Target, ribonuclease VapC from Actinomycetes (possibly one domain of it): MSKLAAPRHVLLDTSVLIDYTDVRSTLPDEAEAAISAVSLAELAAGLHSTRDPINQARRQLRFQWVAKSFNPLAFDAETANVYGSLAFLIDQIGRKPRGRIADLQIAATAVQHSLPLYTRNPHDFKGLEPLLNVVAV
Starting nanobody, numbered sequentially from its first residue: QVQLQESGGGLVQAGGSLRLSCAGSGRTSLVVVDAWFRQAPGKEREFVSSISSEGDPTVYRDSVKGRFTIARDNAANAVYLQMNSLKPEDTAVYYCAAINFDIRAIYWGQGTQVTVSS

Computed backbone of the complex, before any changes:
């Protein structure tokens, strides 16, 4: 068996959830996908960020589908400590954070559970490579 | 206090090889990631490779995979970066770093210049 076997467990960030139908063919077929509870929170908050009733309905359906379909991993005290370590790393290499605060929280969830993070926006996670395996999709 | 000193940089022709060394004193403790970063003039410092003291895999930036190899010698308290098939775009100051994420400490070396001419 190859040392580089496909991952059995992966974490999907919010961008992958939003574009899921577009990217599902690029995800490992046999992998169990988890999400961060932070992604659920982002999707839930997004229900209120549009005044268009058609978009509100689409966002509601997506939120419900995501909540039913994926195992949400909690952001707990251990996750918060990992988040602090990622923030420290970004500061020490002289980068300004490129992504949203939620991106770093989702990254902390991936690091806590030793999961590869699948994203549409890999540039948001540059600098975290000592701790985080980022897979662009 | 951790003190790191890089060596092995220099001028080399494209396609050539260099081996960088990072000697440490006062290197601490429980879980340490050793890493190499590099910085070209006018650019941000960028990750090159890392190795963990405790069973994590080696990690490489995509542009150096297959050409660079990181290795650790715990008895010598040293980390190495073997750089093969060097390209002009590898020209930079290379820094070693010892990182302890549990206490949020990172220790940088002073850097060694690598220049790759065509």
């Amino acid at each position: 068996m190859s040392k580089l076997a496909a991952p059995r467990h992966v974490l999907l960030d919010t961008s992958v959830l939003i574009d899921y139908t577009d990217v599902r063919s690029t995800l490992p077929d046999e992998a169990e996908a988890a999400i961060s509870a932070v992604s659920l929170a982002e999707l839930a908050a997004g229900l209120h960020s549009t005044r268009d009733p058609i978009n509100q309905a689409r966002r509601q359906l997506r939120f419900q589908w995501v909540a039913k379909s994926f195992n949400p991993l909690a952001f707990d005290a251990e996750t918060a400590n990992v988040y602090g370590s990622l923030a420290f790393l970004i500061d020490q290499i002289g980068r300004k954070p490129r992504g949203r605060i939620a991106d770093l929280q989702i990254a902390a969830t991936a690091v806590q559970h030793s999961l590869p993070l699948y994203t549409r926006n890999p540039h948001d996670f540059k600098g975290l490579e000592p701790l985080l395996n980022v897979v662009a999709v | 206090q951790v003190q790191l000193q890089e060596s092995g940089g220099g001028l080399v022709q494209a396609g050539g090889s260099l081996r960088l060394s990072c000697a440490g004193s006062g290197r601490t403790s429980l879980v340490v990631v050793d890493a190499w970063f590099r910085q070209a003039p006018g650019k941000e410092r960028e990750f090159v490779s890392s190795i963990s003291s405790e069973g994590d895999p080696t990690v490489y930036r995509d542009s150096v995979k297959g050409r660079f190899t990181i290795a650790r010698d715990n008895a010598a308290n040293a980390v190495y970066l073997q750089m093969n098939s060097l390209k002009p775009e590898d020209t930079a100051v290379y820094y070693c770093a010892a990182i302890n994420f549990d206490i949020r400490a990172i220790y940088w070396g002073q850097g060694t210049q690598v220049t790759v001419s065509s």

Both the structures and the effects of every sequence change described here were computed by a structure prediction model, not measured in a laboratory.

## Trial 1: F101Y + I106F

Per the model, F101Y + I106F probably impairs recognition of the target, so neither substitution was kept. Both sit in CDR3. In the starting design, Phe101 packed against the target's Ser85, Leu89 and Leu131, and its backbone hydrogen-bonded to Ser85. Ile106 packed on the target's Phe88 and Gln92. For the mutant, the model did not settle on a dependable arrangement, so its contacts cannot be compared. One possible reason is that a hydroxyl at 101 and a bulkier ring at 106 were poorly accommodated, though the pair cannot say which mattered.

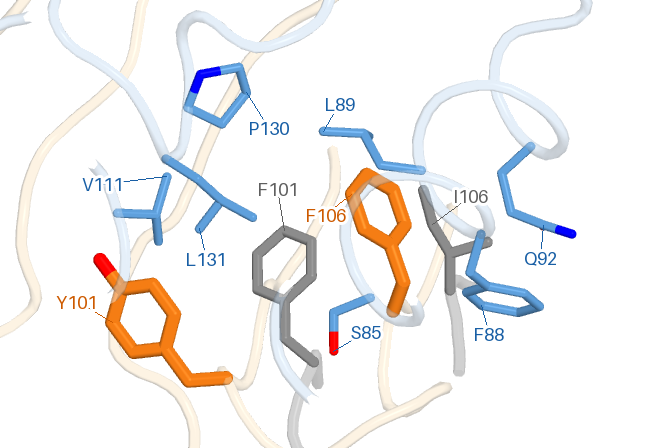
F101Y + I106F near target residues Ser85, Phe88, Leu89, Gln92 and Leu131, with the old side chains in gray, the new ones in orange and the target in blue. These views use one predicted model apiece and draw its polar contacts as dashes; the discussion ignores those that don't recur across predictions.

## Trial 2: A105S + I106D

With A105S + I106D, the binder likely ranks below the working design, which stayed unchanged. Ala105 had only grazed the target's Phe88, while its neighbor Ile106 packed on Phe88 and Gln92. Again no reliable interface was predicted for the mutant. The likelier culprit is Asp106, since a negative charge is a poor partner for the aromatic face of Phe88, but the two substitutions were never separated.

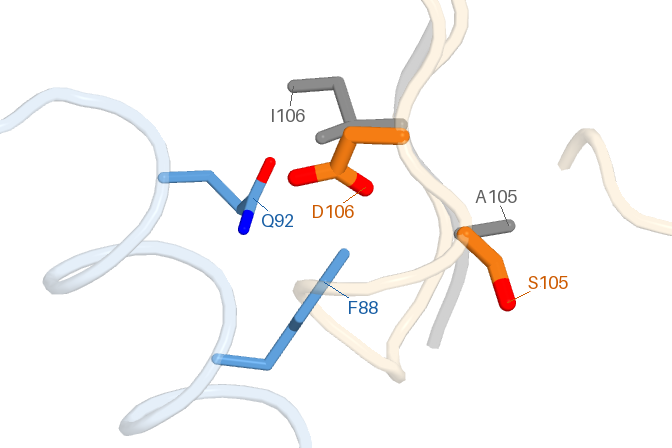
I106D + A105S, with the variant laid onto the earlier design's pose, near target residues Phe88 and Gln92.

## Trial 3: V59T + I106L

In this model, V59T + I106L appears to leave the binder no better or worse at binding the target, and the pair was not carried forward. Val59, in CDR2, made only marginal contact with the target's Glu129, and Thr59 did the same. Leu106 packed on Phe88 and Gln92 just as Ile106 had. Leucine and isoleucine are similar in size and greasiness, which probably explains why so little changed.

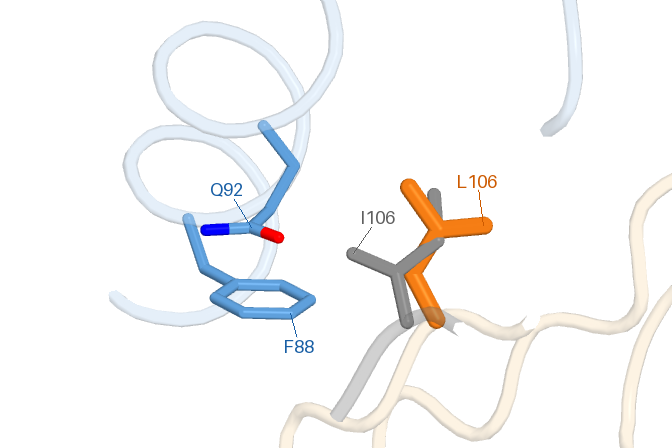
I106L near target residues Phe88 and Gln92.

## Trial 4: R104S + A105V

For R104S + A105V, the model expects binding to fall, and the working design kept Arg104 and Ala105. Arg104 was the most heavily engaged CDR3 side chain: it hydrogen-bonded to the backbone of the target's Asn81 and Gly84 and to the Asn81 side chain, and it packed on Gly84, Ser85 and Phe88. Ala105 contributed little. The mutant's interface was not predicted reliably, but serine is too short and lacks the charge to replace an arginine, so losing Arg104 probably hurt.

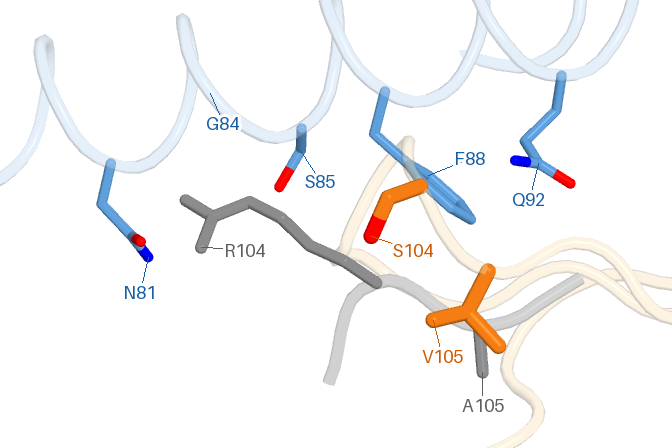
R104S + A105V, with the variant laid onto the earlier design's pose, near target residues Asn81, Gly84, Ser85, Phe88 and Gln92.

## Trial 5: F101W + I106P

Per the model, F101W + I106P probably impairs recognition of the target, and both changes were set aside. These were the same two CDR3 positions as in the first trial, with Phe101 on Ser85, Leu89 and Leu131 and Ile106 on Phe88 and Gln92. No trustworthy set of new contacts emerged. Tryptophan is larger than phenylalanine and proline stiffens the backbone, so either could have disturbed the loop.

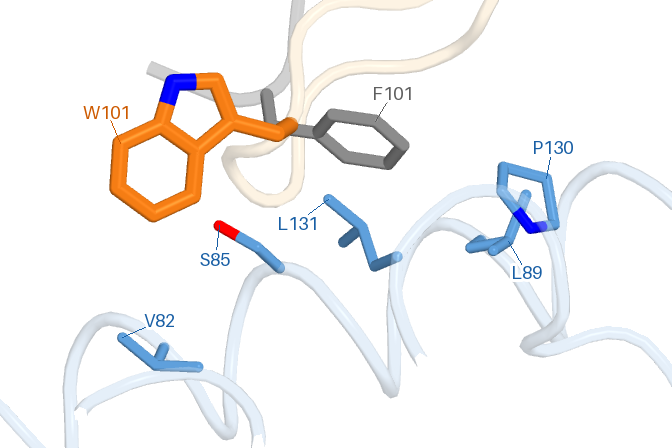
F101W, with the variant laid onto the earlier design's pose, near target residues Val82, Ser85, Leu89, Pro130 and Leu131.

## Trial 6: P57R + F101L

With P57R + F101L, the binder likely ranks above the working design, and both substitutions were carried forward. Pro57, in CDR2, had no steady contact with the target; Arg57 packed on Glu129 and Pro130. Leu101 kept everything Phe101 had done, including the backbone hydrogen bond to Ser85 and the packing on Ser85, Leu89 and Leu131. The binder shifted on the target, and framework Glu44 lost its salt bridge with the target's Arg95. The positive charge of Arg57 near Glu129 may have helped, but the pair does not show how the gain was shared.

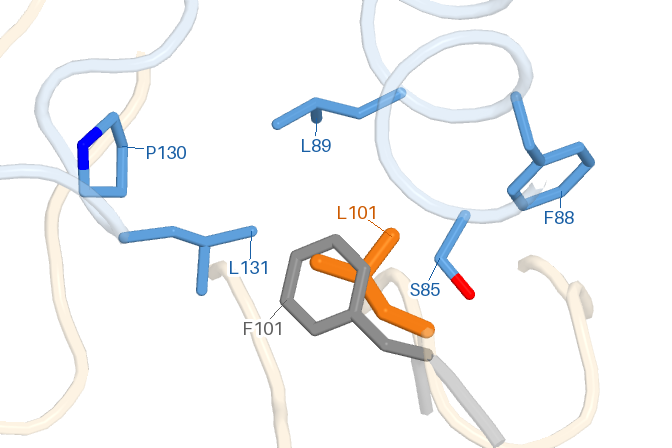
F101L near target residues Ser85, Phe88, Leu89, Pro130 and Leu131.

## Trial 7: V59T + L101G

In this model, V59T + L101G appears to leave the binder worse at binding the target, so Val59 and Leu101 remained. After the earlier shift, Val59 packed on the target's Gly127, Glu129 and Pro130; Thr59 only brushed Glu129. Gly101 lost both the packing and the backbone hydrogen bond to Ser85. The pose moved again, restoring the Glu44 salt bridge with Arg95 and placing Phe37 on Pro130, yet this did not compensate in the prediction. Glycine has no side chain to fill the space, a likely part of the loss.

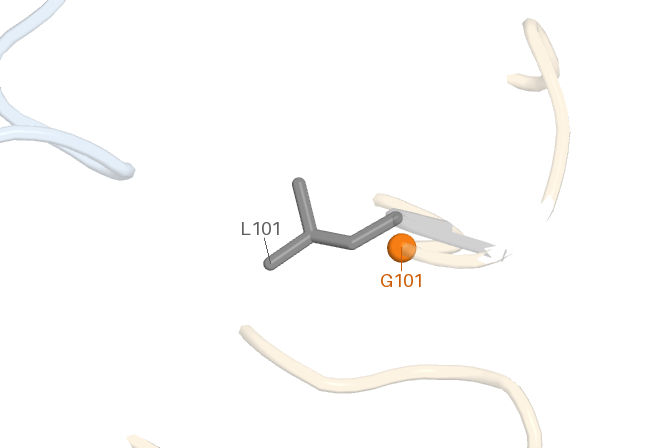
L101G, with the old binder laid onto the new pose; no target residue is close enough to be drawn.

## Trial 8: R57K + R104M

For R57K + R104M, the model expects binding to fall sharply, and both arginines were retained. Lys57 packed on the target's Glu129 and Pro130 much as Arg57 had. Met104 still packed on Gly84 and Phe88, but the hydrogen bonds of Arg104 to the backbone and side chain of Asn81 were gone. Since methionine cannot replace those polar contacts, position 104 is the likelier source of the loss, though the pair leaves some doubt.

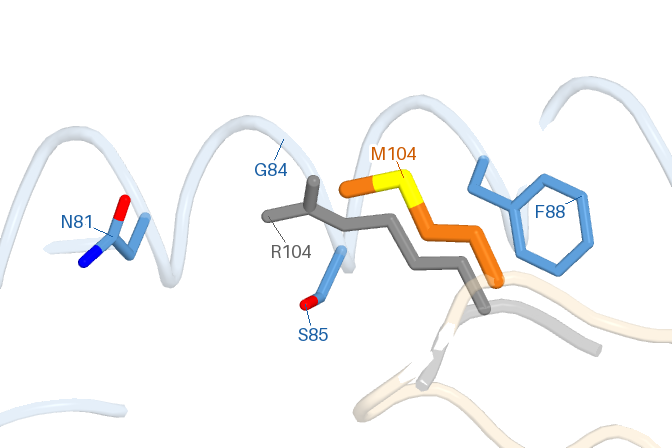
R104M near target residues Asn81, Gly84, Ser85 and Phe88.

## Trial 9: V31N + R57G

Per the model, V31N + R57G probably leaves recognition of the target intact, and the working design was not altered. Val31, in CDR1, had only skimmed the target's Leu131, and Asn31 lost even that. Gly57 gave up the packing of Arg57 on Glu129 and Pro130, while neighboring Val59 picked up Asn133. That new contact may have offset the loss. Either way, the result warns against crediting Arg57 with too much.

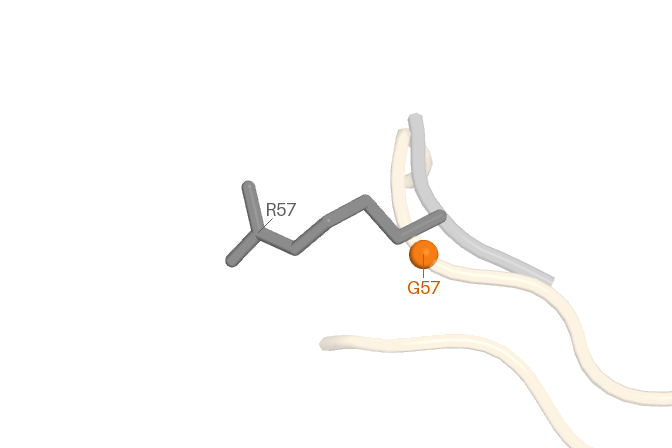
R57G, with the old binder laid onto the new pose; no target residue is close enough to be drawn.

## Trial 10: V33W + I106M

With V33W + I106M, the binder likely ranks below the working design, which kept Val33 and Ile106. Val33, in CDR1, packed on the target's Pro130 and Leu131; Trp33 held only Leu131. Met106, by contrast, reached Phe88, Leu89, Gln92 and Ile93, where Ile106 had made only light contact with Phe88 and Gln92. More contact at 106 therefore did not bring a better prediction. The bulk of Trp33 may have been the problem.

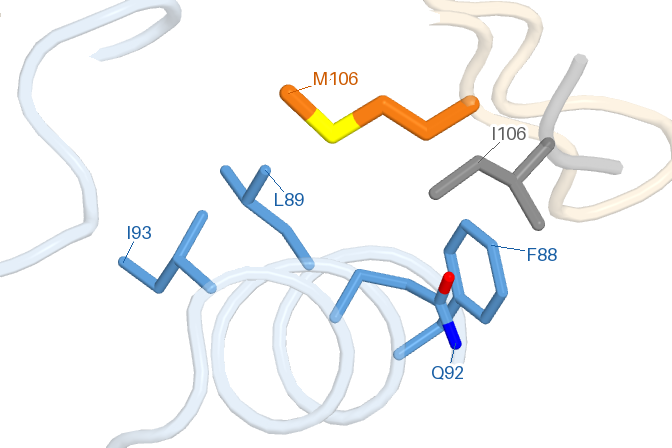
I106M near target residues Phe88, Leu89, Gln92 and Ile93.

## Trial 11: I51V + L101D

In this model, I51V + L101D appears to leave the binder much worse at binding the target, and neither change was adopted. Ile51, in CDR2, had touched Pro130 only lightly, and Val51 lost that. Asp101 lost the backbone hydrogen bond to Ser85 and all the packing on Ser85, Leu89 and Leu131. The pose shifted: Ile103 moved onto Ser85 and Leu131, while Arg104 came off Gly84 and Phe88. A charged side chain is a poor fit beside two leucines, which probably accounts for much of the drop.

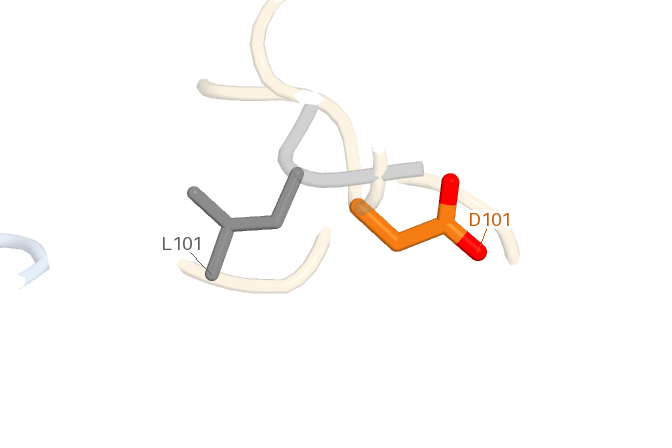
L101D, with the old binder laid onto the new pose; no target residue is close enough to be drawn.

## Trial 12: L101V

For L101V, the model expects binding to rise, and Val101 entered the working design. It kept the backbone hydrogen bond to Ser85 and the packing on Ser85 and Leu131, but gave up Leu89. Because this substitution was made alone, the predicted gain belongs to it. The contact list does not explain the gain; perhaps a smaller hydrophobic side chain simply fitted more comfortably.

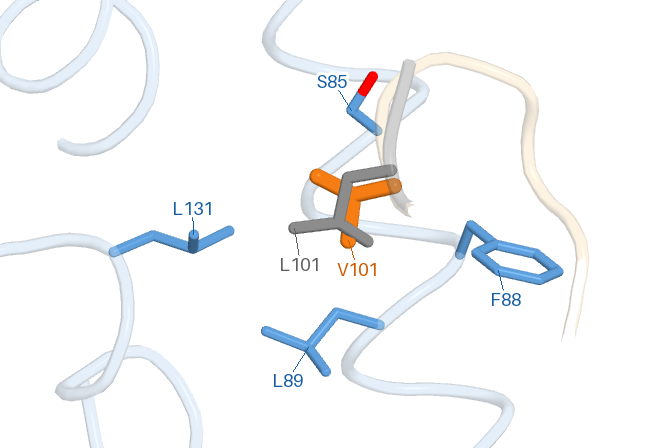
L101V near target residues Ser85, Phe88, Leu89 and Leu131.

## Trial 13: I51W

Per the model, I51W probably impairs recognition of the target, and severely, so Ile51 stayed. Also a lone change, it replaced a side chain that lightly touched Pro130 with one that made no steady contact. The binder moved: framework Phe37 left Gln92 for Pro130, Phe47 left Ile93 for Glu129 and Pro130, and Ser52 came off Pro130. Tryptophan is far bulkier than isoleucine, and it probably forced this rearrangement.

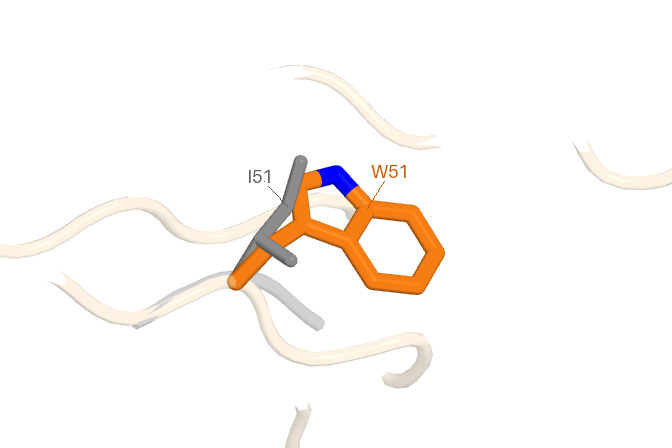
I51W, with the old binder laid onto the new pose; no target residue is close enough to be drawn.

## Trial 14: V31S + I106T

With V31S + I106T, the binder likely ranks above the working design, and both substitutions were carried forward. Ser31 lost the faint touch of Val31 on Leu131. Thr106 exchanged the packing of Ile106 on Gln92 for a hydrogen bond to the same residue. Elsewhere, Arg57 gained packing on Leu132 and Arg104 a hydrogen bond to Ser85. A small polar side chain suits the polar Gln92, a plausible reason for the gain, though Ser31 was not tested separately.

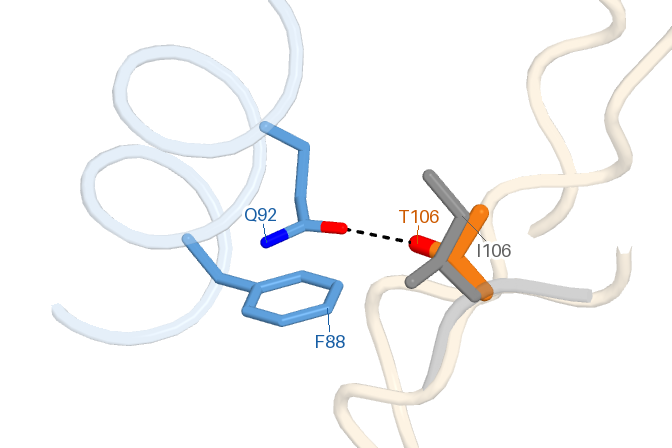
I106T near target residues Phe88 and Gln92.

## Trial 15: T58I + D102P

In this model, T58I + D102P appears to leave the binder much worse at binding the target, and both were rejected. Thr58 had grazed Glu129, and Ile58 lost that. Asp102 and Pro102 alike made only slight contact with Ser85. The larger changes lay nearby: Val33 lost Leu89, Val59 lost Gly127, and Arg57 lost its hydrogen bond to the backbone of Pro130, although Arg57 now packed on Pro130 and Val101 on Leu89. Proline's rigidity may have strained CDR3, but the contacts do not settle it.

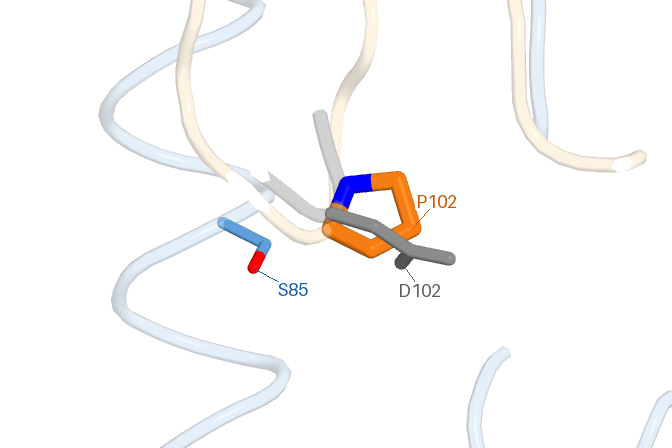
D102P near target residue Ser85.

## Trial 16: V33T + G55D

For V33T + G55D, the model expects binding to fall sharply, and the working design was unchanged. Val33 packed on Leu89, Pro130 and Leu131; Thr33 kept only Pro130. Position 55, in CDR2, made no steady contact before or after. Arg57 lost Leu132, Ile99 lost Leu89, and Arg104 lost its hydrogen bond to Ser85. Threonine is about valine's size but more polar, so it probably suited the two leucines less well.

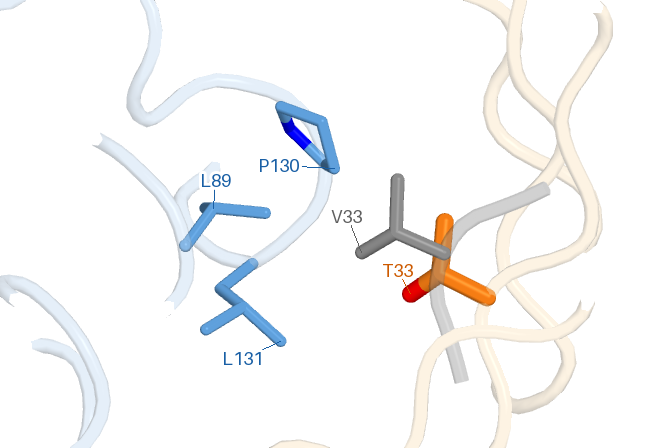
V33T near target residues Leu89, Pro130 and Leu131.

## Trial 17: V33T + S52R

Per the model, V33T + S52R probably impairs recognition of the target by a wide margin, and neither was kept. Thr33 again held Pro130 but lost Leu89 and Leu131. Ser52 had packed on Pro130, whereas the much larger Arg52 only brushed Pro130 and Leu131. Arg57 lost its hydrogen bond to the Pro130 backbone and its packing on Leu132, and Val59 lost Gly127. The polarity of Thr33 and the bulk of Arg52 may both have contributed.

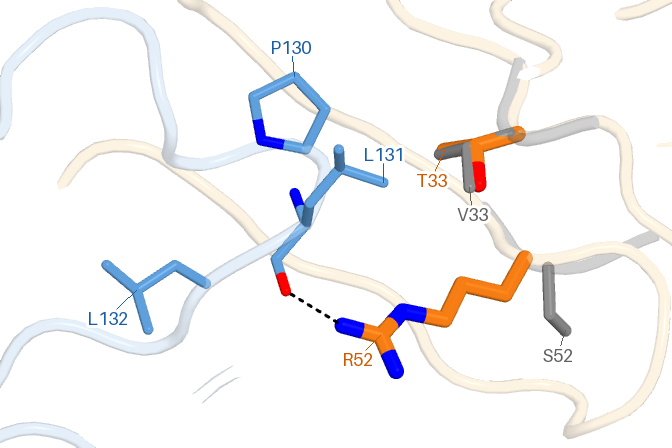
V33T + S52R, with the old binder laid onto the new pose, near target residues Pro130, Leu131 and Leu132.

## The final design

The best design carried V31S, P57R, F101V and I106T, and was predicted to bind far better than the start: QVQLQESGGGLVQAGGSLRLSCAGSGRTSLSVVDAWFRQAPGKEREFVSSISSEGDRTVYRDSVKGRFTIARDNAANAVYLQMNSLKPEDTAVYYCAAINVDIRATYWGQGTQVTVSS

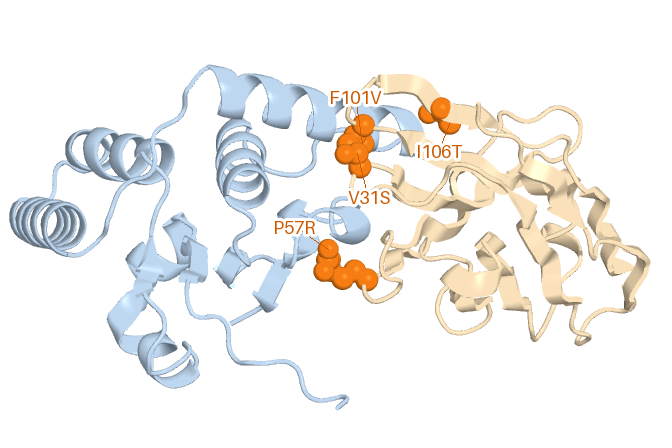
The whole final complex, with the target in pale blue, the binder in pale orange and the side chains that differ from the start as orange spheres.

## What this target wants from a binder

The predictions favor a compact hydrophobic side chain at 101, beside the target's Ser85 and Leu131. Valine was the best tried and the only one tested alone there; glycine, aspartate and the larger aromatics all came in losing pairs. Position 104 calls for arginine, which hydrogen-bonds to Asn81 and Ser85 and packs on Gly84 and Phe88. Both replacements lost, though each had a partner.

Valine at 33 is favored against Leu89, Pro130 and Leu131, since threonine and tryptophan came only in losing pairs. Ile51 should not become tryptophan, a clear result from a single change. At 106, threonine's hydrogen bond to Gln92 looks promising, and leucine was tolerated in place of isoleucine; aspartate, proline, phenylalanine and methionine appeared only in losing pairs.

Arg57 is reasonable beside Glu129 but less certain, because glycine there, paired with V31N, cost nothing overall. Val59 also packs on the Gly127 to Pro130 stretch, though its own importance was never isolated. Above all, the predictions favor avoiding bulk, charge or lost side chains where the binder meets the leucines, and they show that adding contacts does not by itself improve a design.